Target, a bacterial DUF4440 domain-containing protein: MHDLGIQFFIGLESRVWDALTNGDADADLELLSADFVGVYPTGFASRADHANQLSDGPSIASYSITKAKLIEVSTDAAMLCYRADYQRPQSSVDESMFISSLWLRKDGRWQNTFSQDSPANP

Starting nanobody (VHH): EVQLVESGGGLVQPGGSLTLSCAASGFTFSLYFMAWYRQAPGKKRELVAGVTHSGRTHYMDSVKGRFTISRDNAKNSVYLQMNSLRAEDTAVYYCAALGPGHYQFFYWGQGTLVTVSS

Modelled complex:
């Protein structure tokens, strides 16, 4: 039943980045599962923590996803690994991360249940 | 407790100079994008200058060539050297620490007032 390819999961991940770019906390919450765990260089974050970064507006000005790899875990689970290059609002410098995101399908919906960011050298 | 403590604000004449300092504690300073924001009355907070964990810098257009941001990871401090100050630079200046990646947890200082007036 899992016949979805890497472009589908890049699309899901892009919706999270679009929520960050638009400052859309409601869209962010909808994409993350209630039990979401983010593992970041600065510590762990819950679903609510992740959405709350948008309380003062967008956290991202622009982004690109490259070097994507898909790990198919089951018909209802996939891990997307990728490089993100991004700019913060009002900033002209690029920053980079390597990211792993676990997507699970529950009740007919795909949600991000785990994400981990690793620093990259530019 | 995370703390960002700004200092160095004050009253200065147009064309003058000030150095703002921000001392940080309670987090791993070297991981964060460090920045100075400012907010004038009735305006939105704007990014003045930033420096990445690897030392790359950004300046808003109107301050390029006049302001210099620097960081000292050994002292957990970030600085803003402001030269050739103009009346439009009058604002409350805030030190900020922004986490890297697509979870960007923010810490803010309380702000220091810079007034440029003749």
């Amino acid at each position: 039943m899992h016949d979805l390819g890497i472009q589908f999961f890049i699309g899901l991940e892009s919706r999270v980045w679009d929520a960050l770019t638009n400052g859309d906390a409601d869209a962010d919450l909808e994409l993350l599962s209630a039990d979401f765990v983010g593992v970041y260089p600065t510590g762990f974050a819950s679903r609510a923590d992740h959405a709350n970064q948008l309380s003062d507006g967008p956290s991202i000005a622009s982004y690109s996803i490259t070097k994507a790899k898909l790990i198919e875990v089951s018909t209802d689970a996939a891990m997307l690994c990728y490089r993100a290059d991004y700019q913060r609002p009002q900033s002209s410098v690029d920053e980079s991360m390597f990211i792993s995101s676990l997507w699970l399908r529950k009740d007919g919906r795909w949600q991000n249940t785990f994400s981990q960011d690793s620093p990259a050298n530019p | 407790e995370v703390q960002l403590v700004e200092s160095g604000g004050g009253l200065v004449q147009p064309g003058g100079s000030l150095t703002l300092s921000c001392a940080a504690s309670g987090f791993t300073f070297s991981l964060y994008f460090m920045a100075w924001y400012r907010q004038a009355p009735g305006k939105k907070r704007e990014l003045v200058a930033g420096v990445t964990h690897s030392g790359r810098t950004h300046y808003m257009d109107s301050v390029k060539g006049r302001f210099t941001i620097s960081r000292d990871n050994a002292k957990n401090s970030v600085y803003l050297q402001m030269n050739s100050l103009r009346a439009e630079d009058t604002a409350v200046y805030y030190c900020a620490a922004l986490g890297p990646g697509h979870y960007q947890f923010f810490y803010w200082g309380q702000g220091t007032l810079v007034t440029v007036s003749s």

The site spans the target's helices (Trp17, Leu20, His50, Gln53), strands (Tyr86, Met97, Ile99, Asp117) and neighbouring loops. The binder's CDR3 lies against the helices and strands, CDR1 meets target Thr42 and Arg88, and CDR2 and framework Leu47 follow the target from Gln90 to Glu95. Numbering is sequential along each chain, with no antibody scheme applied. All structures and binding outcomes here are computed predictions, not measurements. Each variant is compared with its parent, the best design up to that point.

H102T changes a CDR3 histidine that rests against target Trp17, Leu20, Tyr40 and Ile99 and hydrogen-bonds to Gln53, Ser115 and Asp117. Computed binding goes up, and this variant becomes the parent. Threonine gives up target Tyr40, Ile99 and Ser115, keeps the other partners and adds a backbone hydrogen bond to His50. The smaller side chain may let the loop settle more closely.

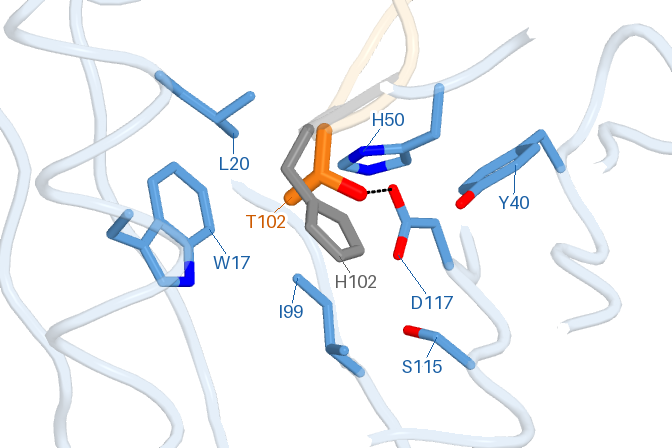
H102T near target Trp17, Leu20 and Asp117, with the old side chain gray, the new one orange and target residues blue. The close-ups each come from a single predicted structure, whose polar contacts are dashed; the text counts only contacts that most of the models share.

Y103I replaces the next CDR3 residue, a tyrosine nestled among target Tyr40, Ala45, Asp49, His50 and Gln53. The variant is expected to be a weaker binder. Isoleucine reaches the same residues, so the contacts alone do not explain the drop, though a flat ring may fit them better.

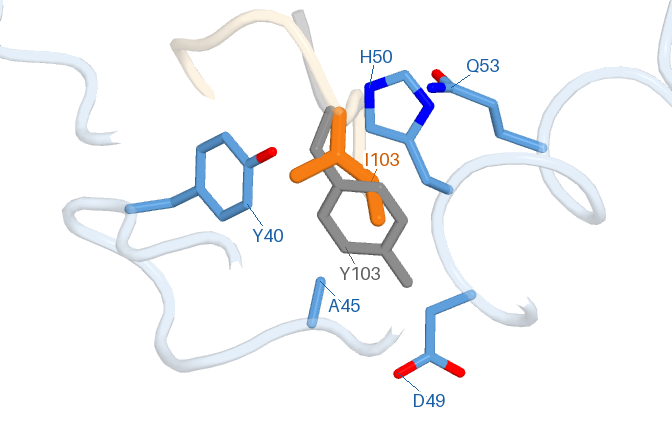
Y103I among target Tyr40, His50 and Gln53.

F33Y adds a hydroxyl to the CDR1 ring that leans on target Arg88. Computed binding goes down. The Arg88 contact survives and binder His58 gains one with target Gln90, leaving no evident cause.

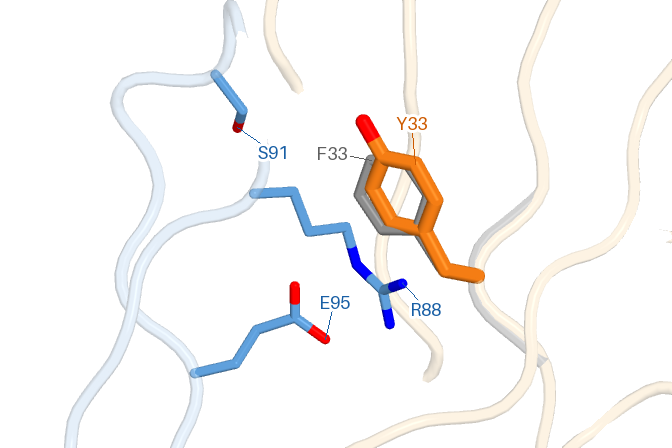
F33Y beside target Arg88, Ser91 and Glu95.

G99D puts a side chain on the CDR3 glycine whose backbone hydrogen-bonds to target Arg88. Computed binding falls sharply. The binder can no longer be placed reliably, perhaps because the loop needs glycine's small size or backbone freedom here.

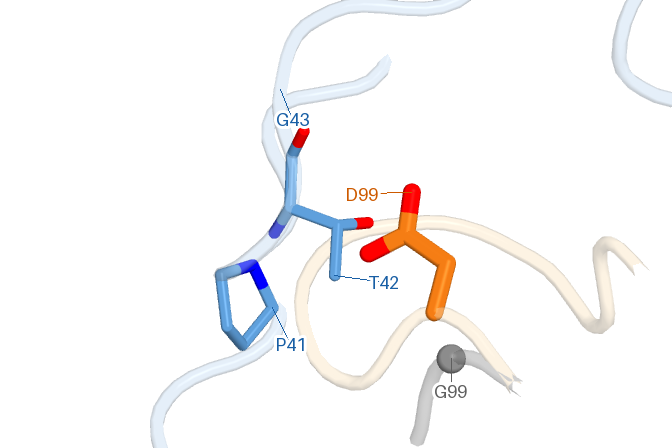
G99D laid onto the parent's pose, near target Pro41, Thr42 and Gly43.

Y103E swaps the binder ring lying against target Tyr40, Asp49 and His50 for an acid. A much weaker binder is expected. No dependable pose emerges, but losing the ring and partly burying a charge could both be costly.

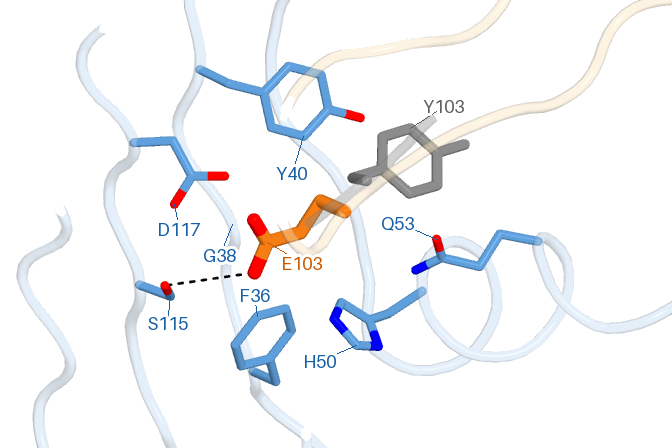
Y103E with target Tyr40, His50, Gln53 and Asp117.

Y103R puts a long, positive side chain in place of the same tyrosine. Computed binding drops steeply, and the modelled complex is too uncertain to read contacts from. Since both charges fare badly, this part of the target probably prefers a neutral partner.

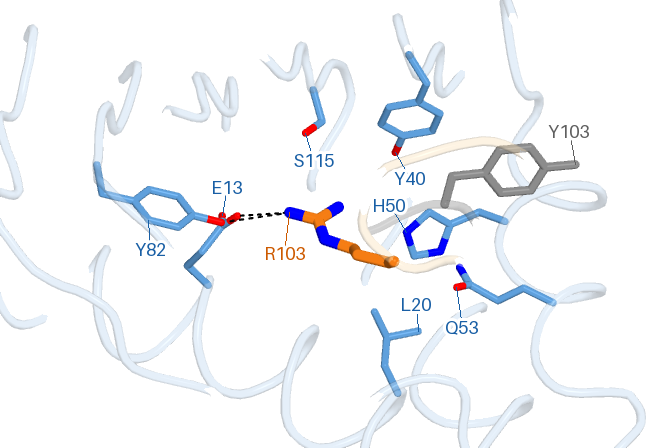
Y103R with target Leu20, Tyr40, His50 and Gln53.

L98D introduces an acid where a CDR3 leucine touches target Arg88. The result is a weaker predicted binder. Aspartate forms a salt bridge with Arg88, but the pose shifts: binder Leu31, Tyr32 and Pro100 gain contacts with target Thr42, while binder Phe33 leaves target Arg88 and binder Leu47 leaves target Gln90. The short acid may reach its partner only at the expense of the surrounding fit.

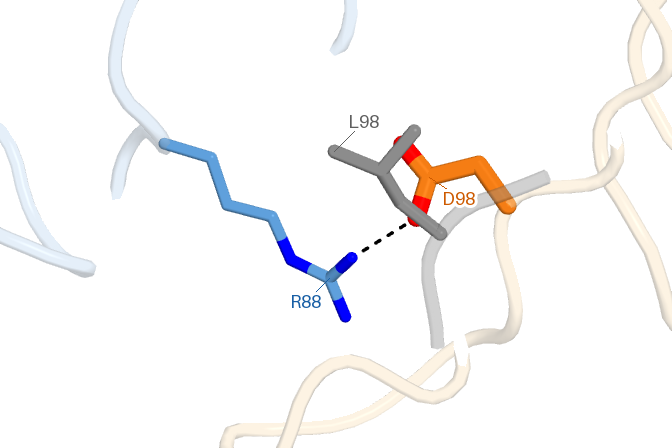
L98D beside target Arg88.

L98Y exchanges that leucine on target Arg88 for an aromatic residue. Computed binding declines. Tyrosine still lies against the arginine, and some contacts appear nearby, but binder Leu47 loses target Ser91, binder Thr52 loses target Glu95, and binder His58 loses its hydrogen bond to target Gln90. The added bulk may unsettle the hold on this stretch.

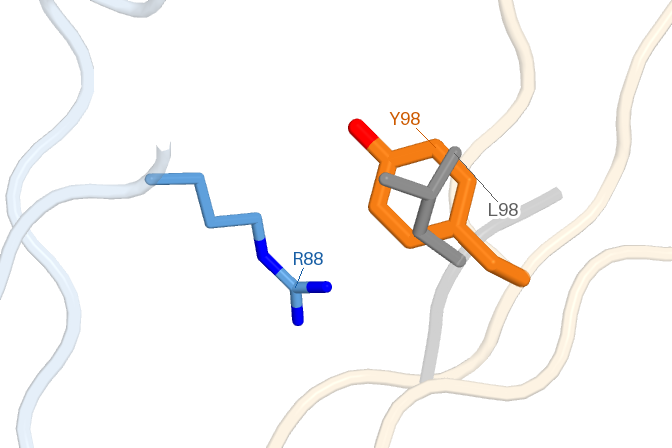
L98Y beside target Arg88.

F106K alters a CDR3 phenylalanine that has no lasting contact with the target. Computed binding rises, and the mutation joins H102T in the parent. Lysine only grazes target Gln53, too little to account for the gain.

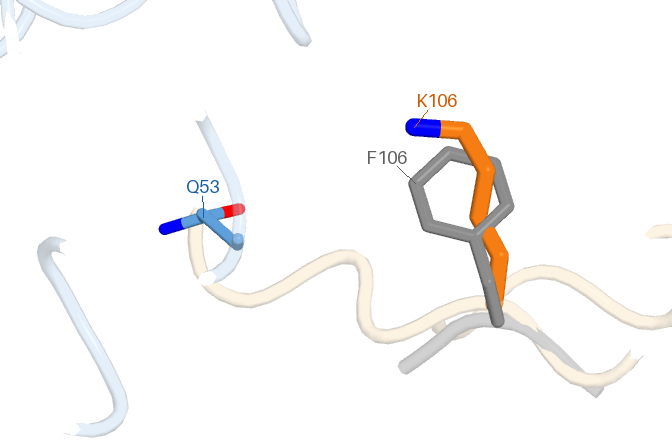
F106K near target Gln53.

L98E and F105K come together in CDR3, replacing the leucine on target Arg88 and a phenylalanine with no regular target partner. This variant is expected to be a stronger binder, and both mutations are carried forward. Glu98 forms a salt bridge with target Arg88, while Lys105 makes no persistent contact. Glutamate's extra length may allow the pairing without the shift seen with aspartate, although neither mutation is tested alone.

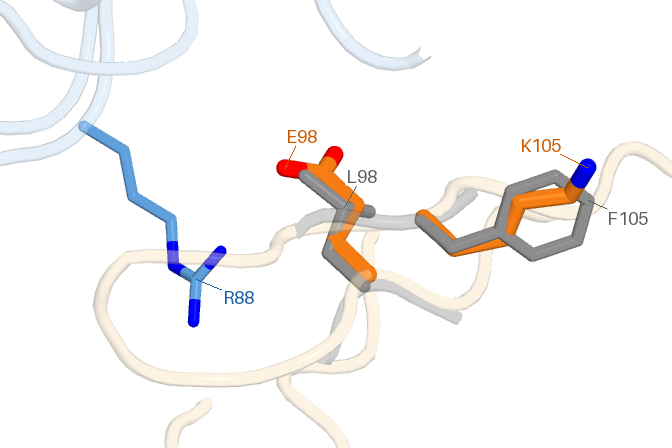
L98E and F105K, shown with target Arg88.

H53S and H58D change CDR2, where binder His53 brushes target Ala120 and Pro122, and binder His58 touches target Ser91 and hydrogen-bonds to Gln90 and Ser92. Computed binding is about level, so the parent stays. Ser53 has no stable contact, while Asp58 hydrogen-bonds to target Ser91 and Ser92 and touches Val93. These gains may offset the losses, which include binder Thr52 on target Val93 and binder Thr102 on target Leu20.

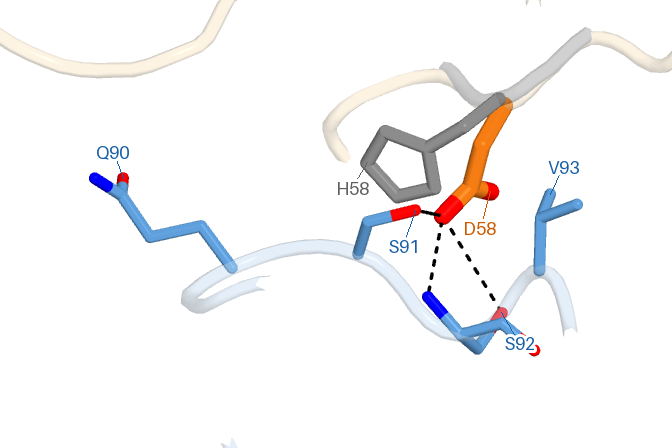
H58D along the target loop from Gln90 to Val93.

H58Y gives the binder a larger ring in place of the histidine bonded to target Gln90 and Ser92. Weaker binding is predicted. Tyrosine keeps the bond to the Gln90 backbone and lies against Gln90 and Ser91, but makes no bond to Ser92. Histidine and aspartate both engage that serine, which suggests it matters.

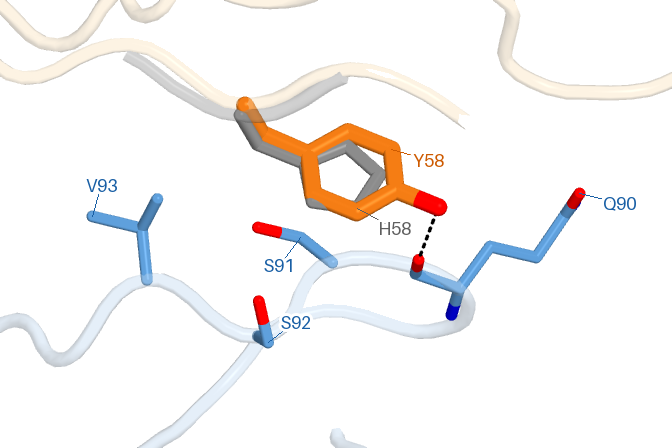
H58Y with target Gln90, Ser91, Ser92 and Val93.

Y103N substitutes a small amide for the binder tyrosine that spans target Tyr40, Ala45, Asp49, His50 and Gln53. Computed binding goes down. Asparagine retains only Tyr40 and is probably too small to fill the space. Binder Thr52 also parts from target Val93.

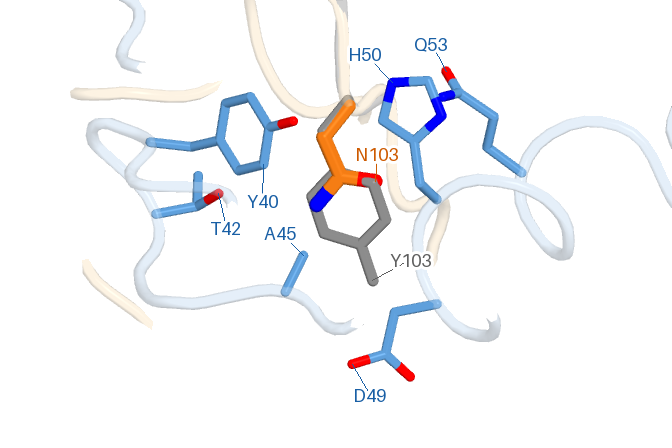
Y103N with target Tyr40, Ala45, Asp49, His50 and Gln53.

H58D and T102R together replace the histidine on the target's Gln90 to Ser92 loop and the threonine against target Trp17, Leu20 and Asp117. The pair is expected to give a weaker binder. Asp58 bonds as before, and binder Thr52 again loses target Val93. Arg102 forms salt bridges with target Glu13 and Asp117 and hydrogen bonds to Ser101 and Ser115, but lacks the backbone bond to His50. Because the earlier variant containing H58D holds level, the bulky, charged arginine is the likelier cause, though it is not isolated.

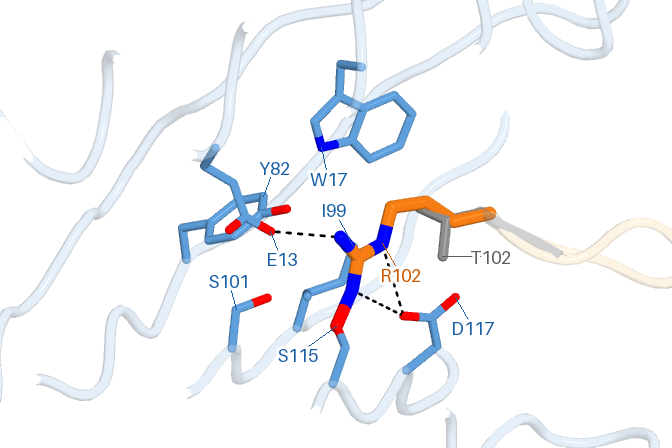
T102R among target Glu13, Trp17, Ser101, Ser115 and Asp117.

L31W enlarges a CDR1 leucine that sits against target Pro41. Computed binding is essentially unchanged, and the parent is kept. Tryptophan holds Pro41 and reaches target Pro119, while binder Thr52 loses target Val93, so the extra surface seems to bring no net benefit.

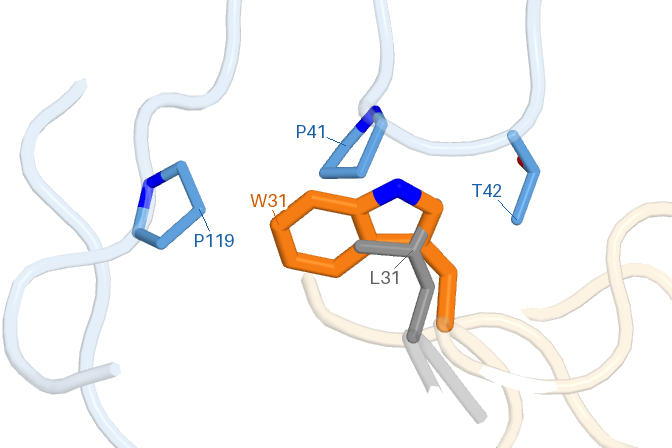
L31W near target Pro41, Thr42 and Pro119.

G99Y and Y103H alter both the CDR3 glycine bonded to target Arg88 and the tyrosine against target Tyr40 and His50. Computed binding goes far down, and no trustworthy pose is found. The effects cannot be separated, but the result agrees with the earlier losses at both positions.

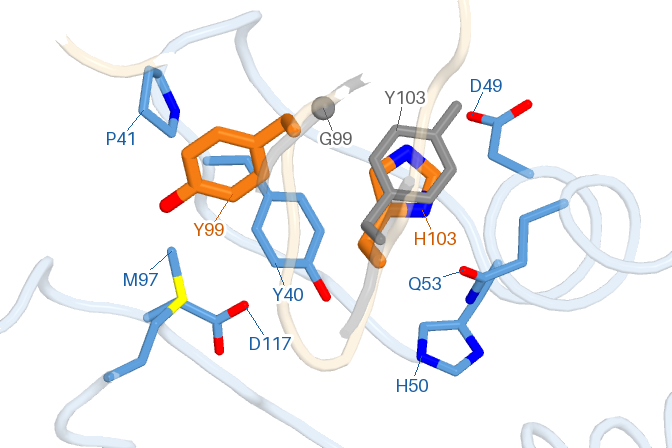
G99Y and Y103H with target Tyr40, Pro41, His50 and Met97.

The best design overall carries L98E, H102T, F105K and F106K. Its interface is modelled with confidence, and it is expected to be a much stronger binder than the starting nanobody.

Final sequence: EVQLVESGGGLVQPGGSLTLSCAASGFTFSLYFMAWYRQAPGKKRELVAGVTHSGRTHYMDSVKGRFTISRDNAKNSVYLQMNSLRAEDTAVYYCAAEGPGTYQKKYWGQGTLVTVSS

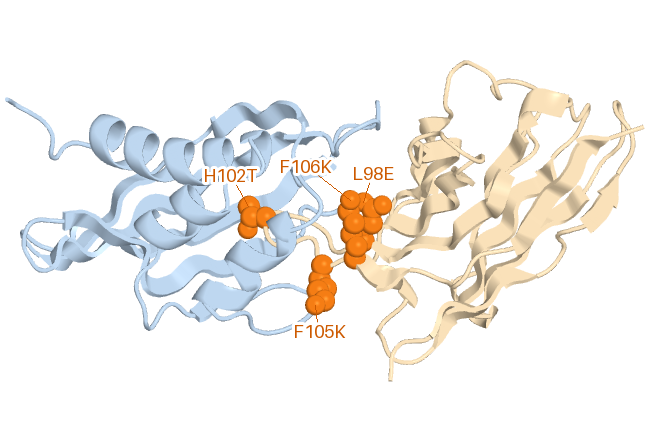
The whole final complex, with the target pale blue, the binder pale orange and side chains that differ from the start as orange spheres.

Against this target, the predictions favor an interface carried by binder residues 98 to 104 of CDR3. Position 99 does best as glycine, and position 103 as tyrosine, spanning target Tyr40 and the helix around His50. At 102, a compact threonine that touches target Trp17 and Leu20 and bonds to Asp117 is preferred to histidine, and probably to arginine. Target Arg88 is held by binder Phe33, Gly99 and Gln104 and by a glutamate at 98, which is favored in combination with Lys105. Lysine is also preferred to phenylalanine at binder position 106, despite little contact. In CDR2, position 58 appears to need a polar side chain that can hydrogen-bond to target Ser92.

The predictions disfavor charged or smaller residues at binder position 103, a side chain at 99, aspartate or tyrosine at 98, and tyrosine at 33 or 58. A new salt bridge or a broader contact does not by itself raise computed binding, and seems most useful when the surrounding fit is preserved.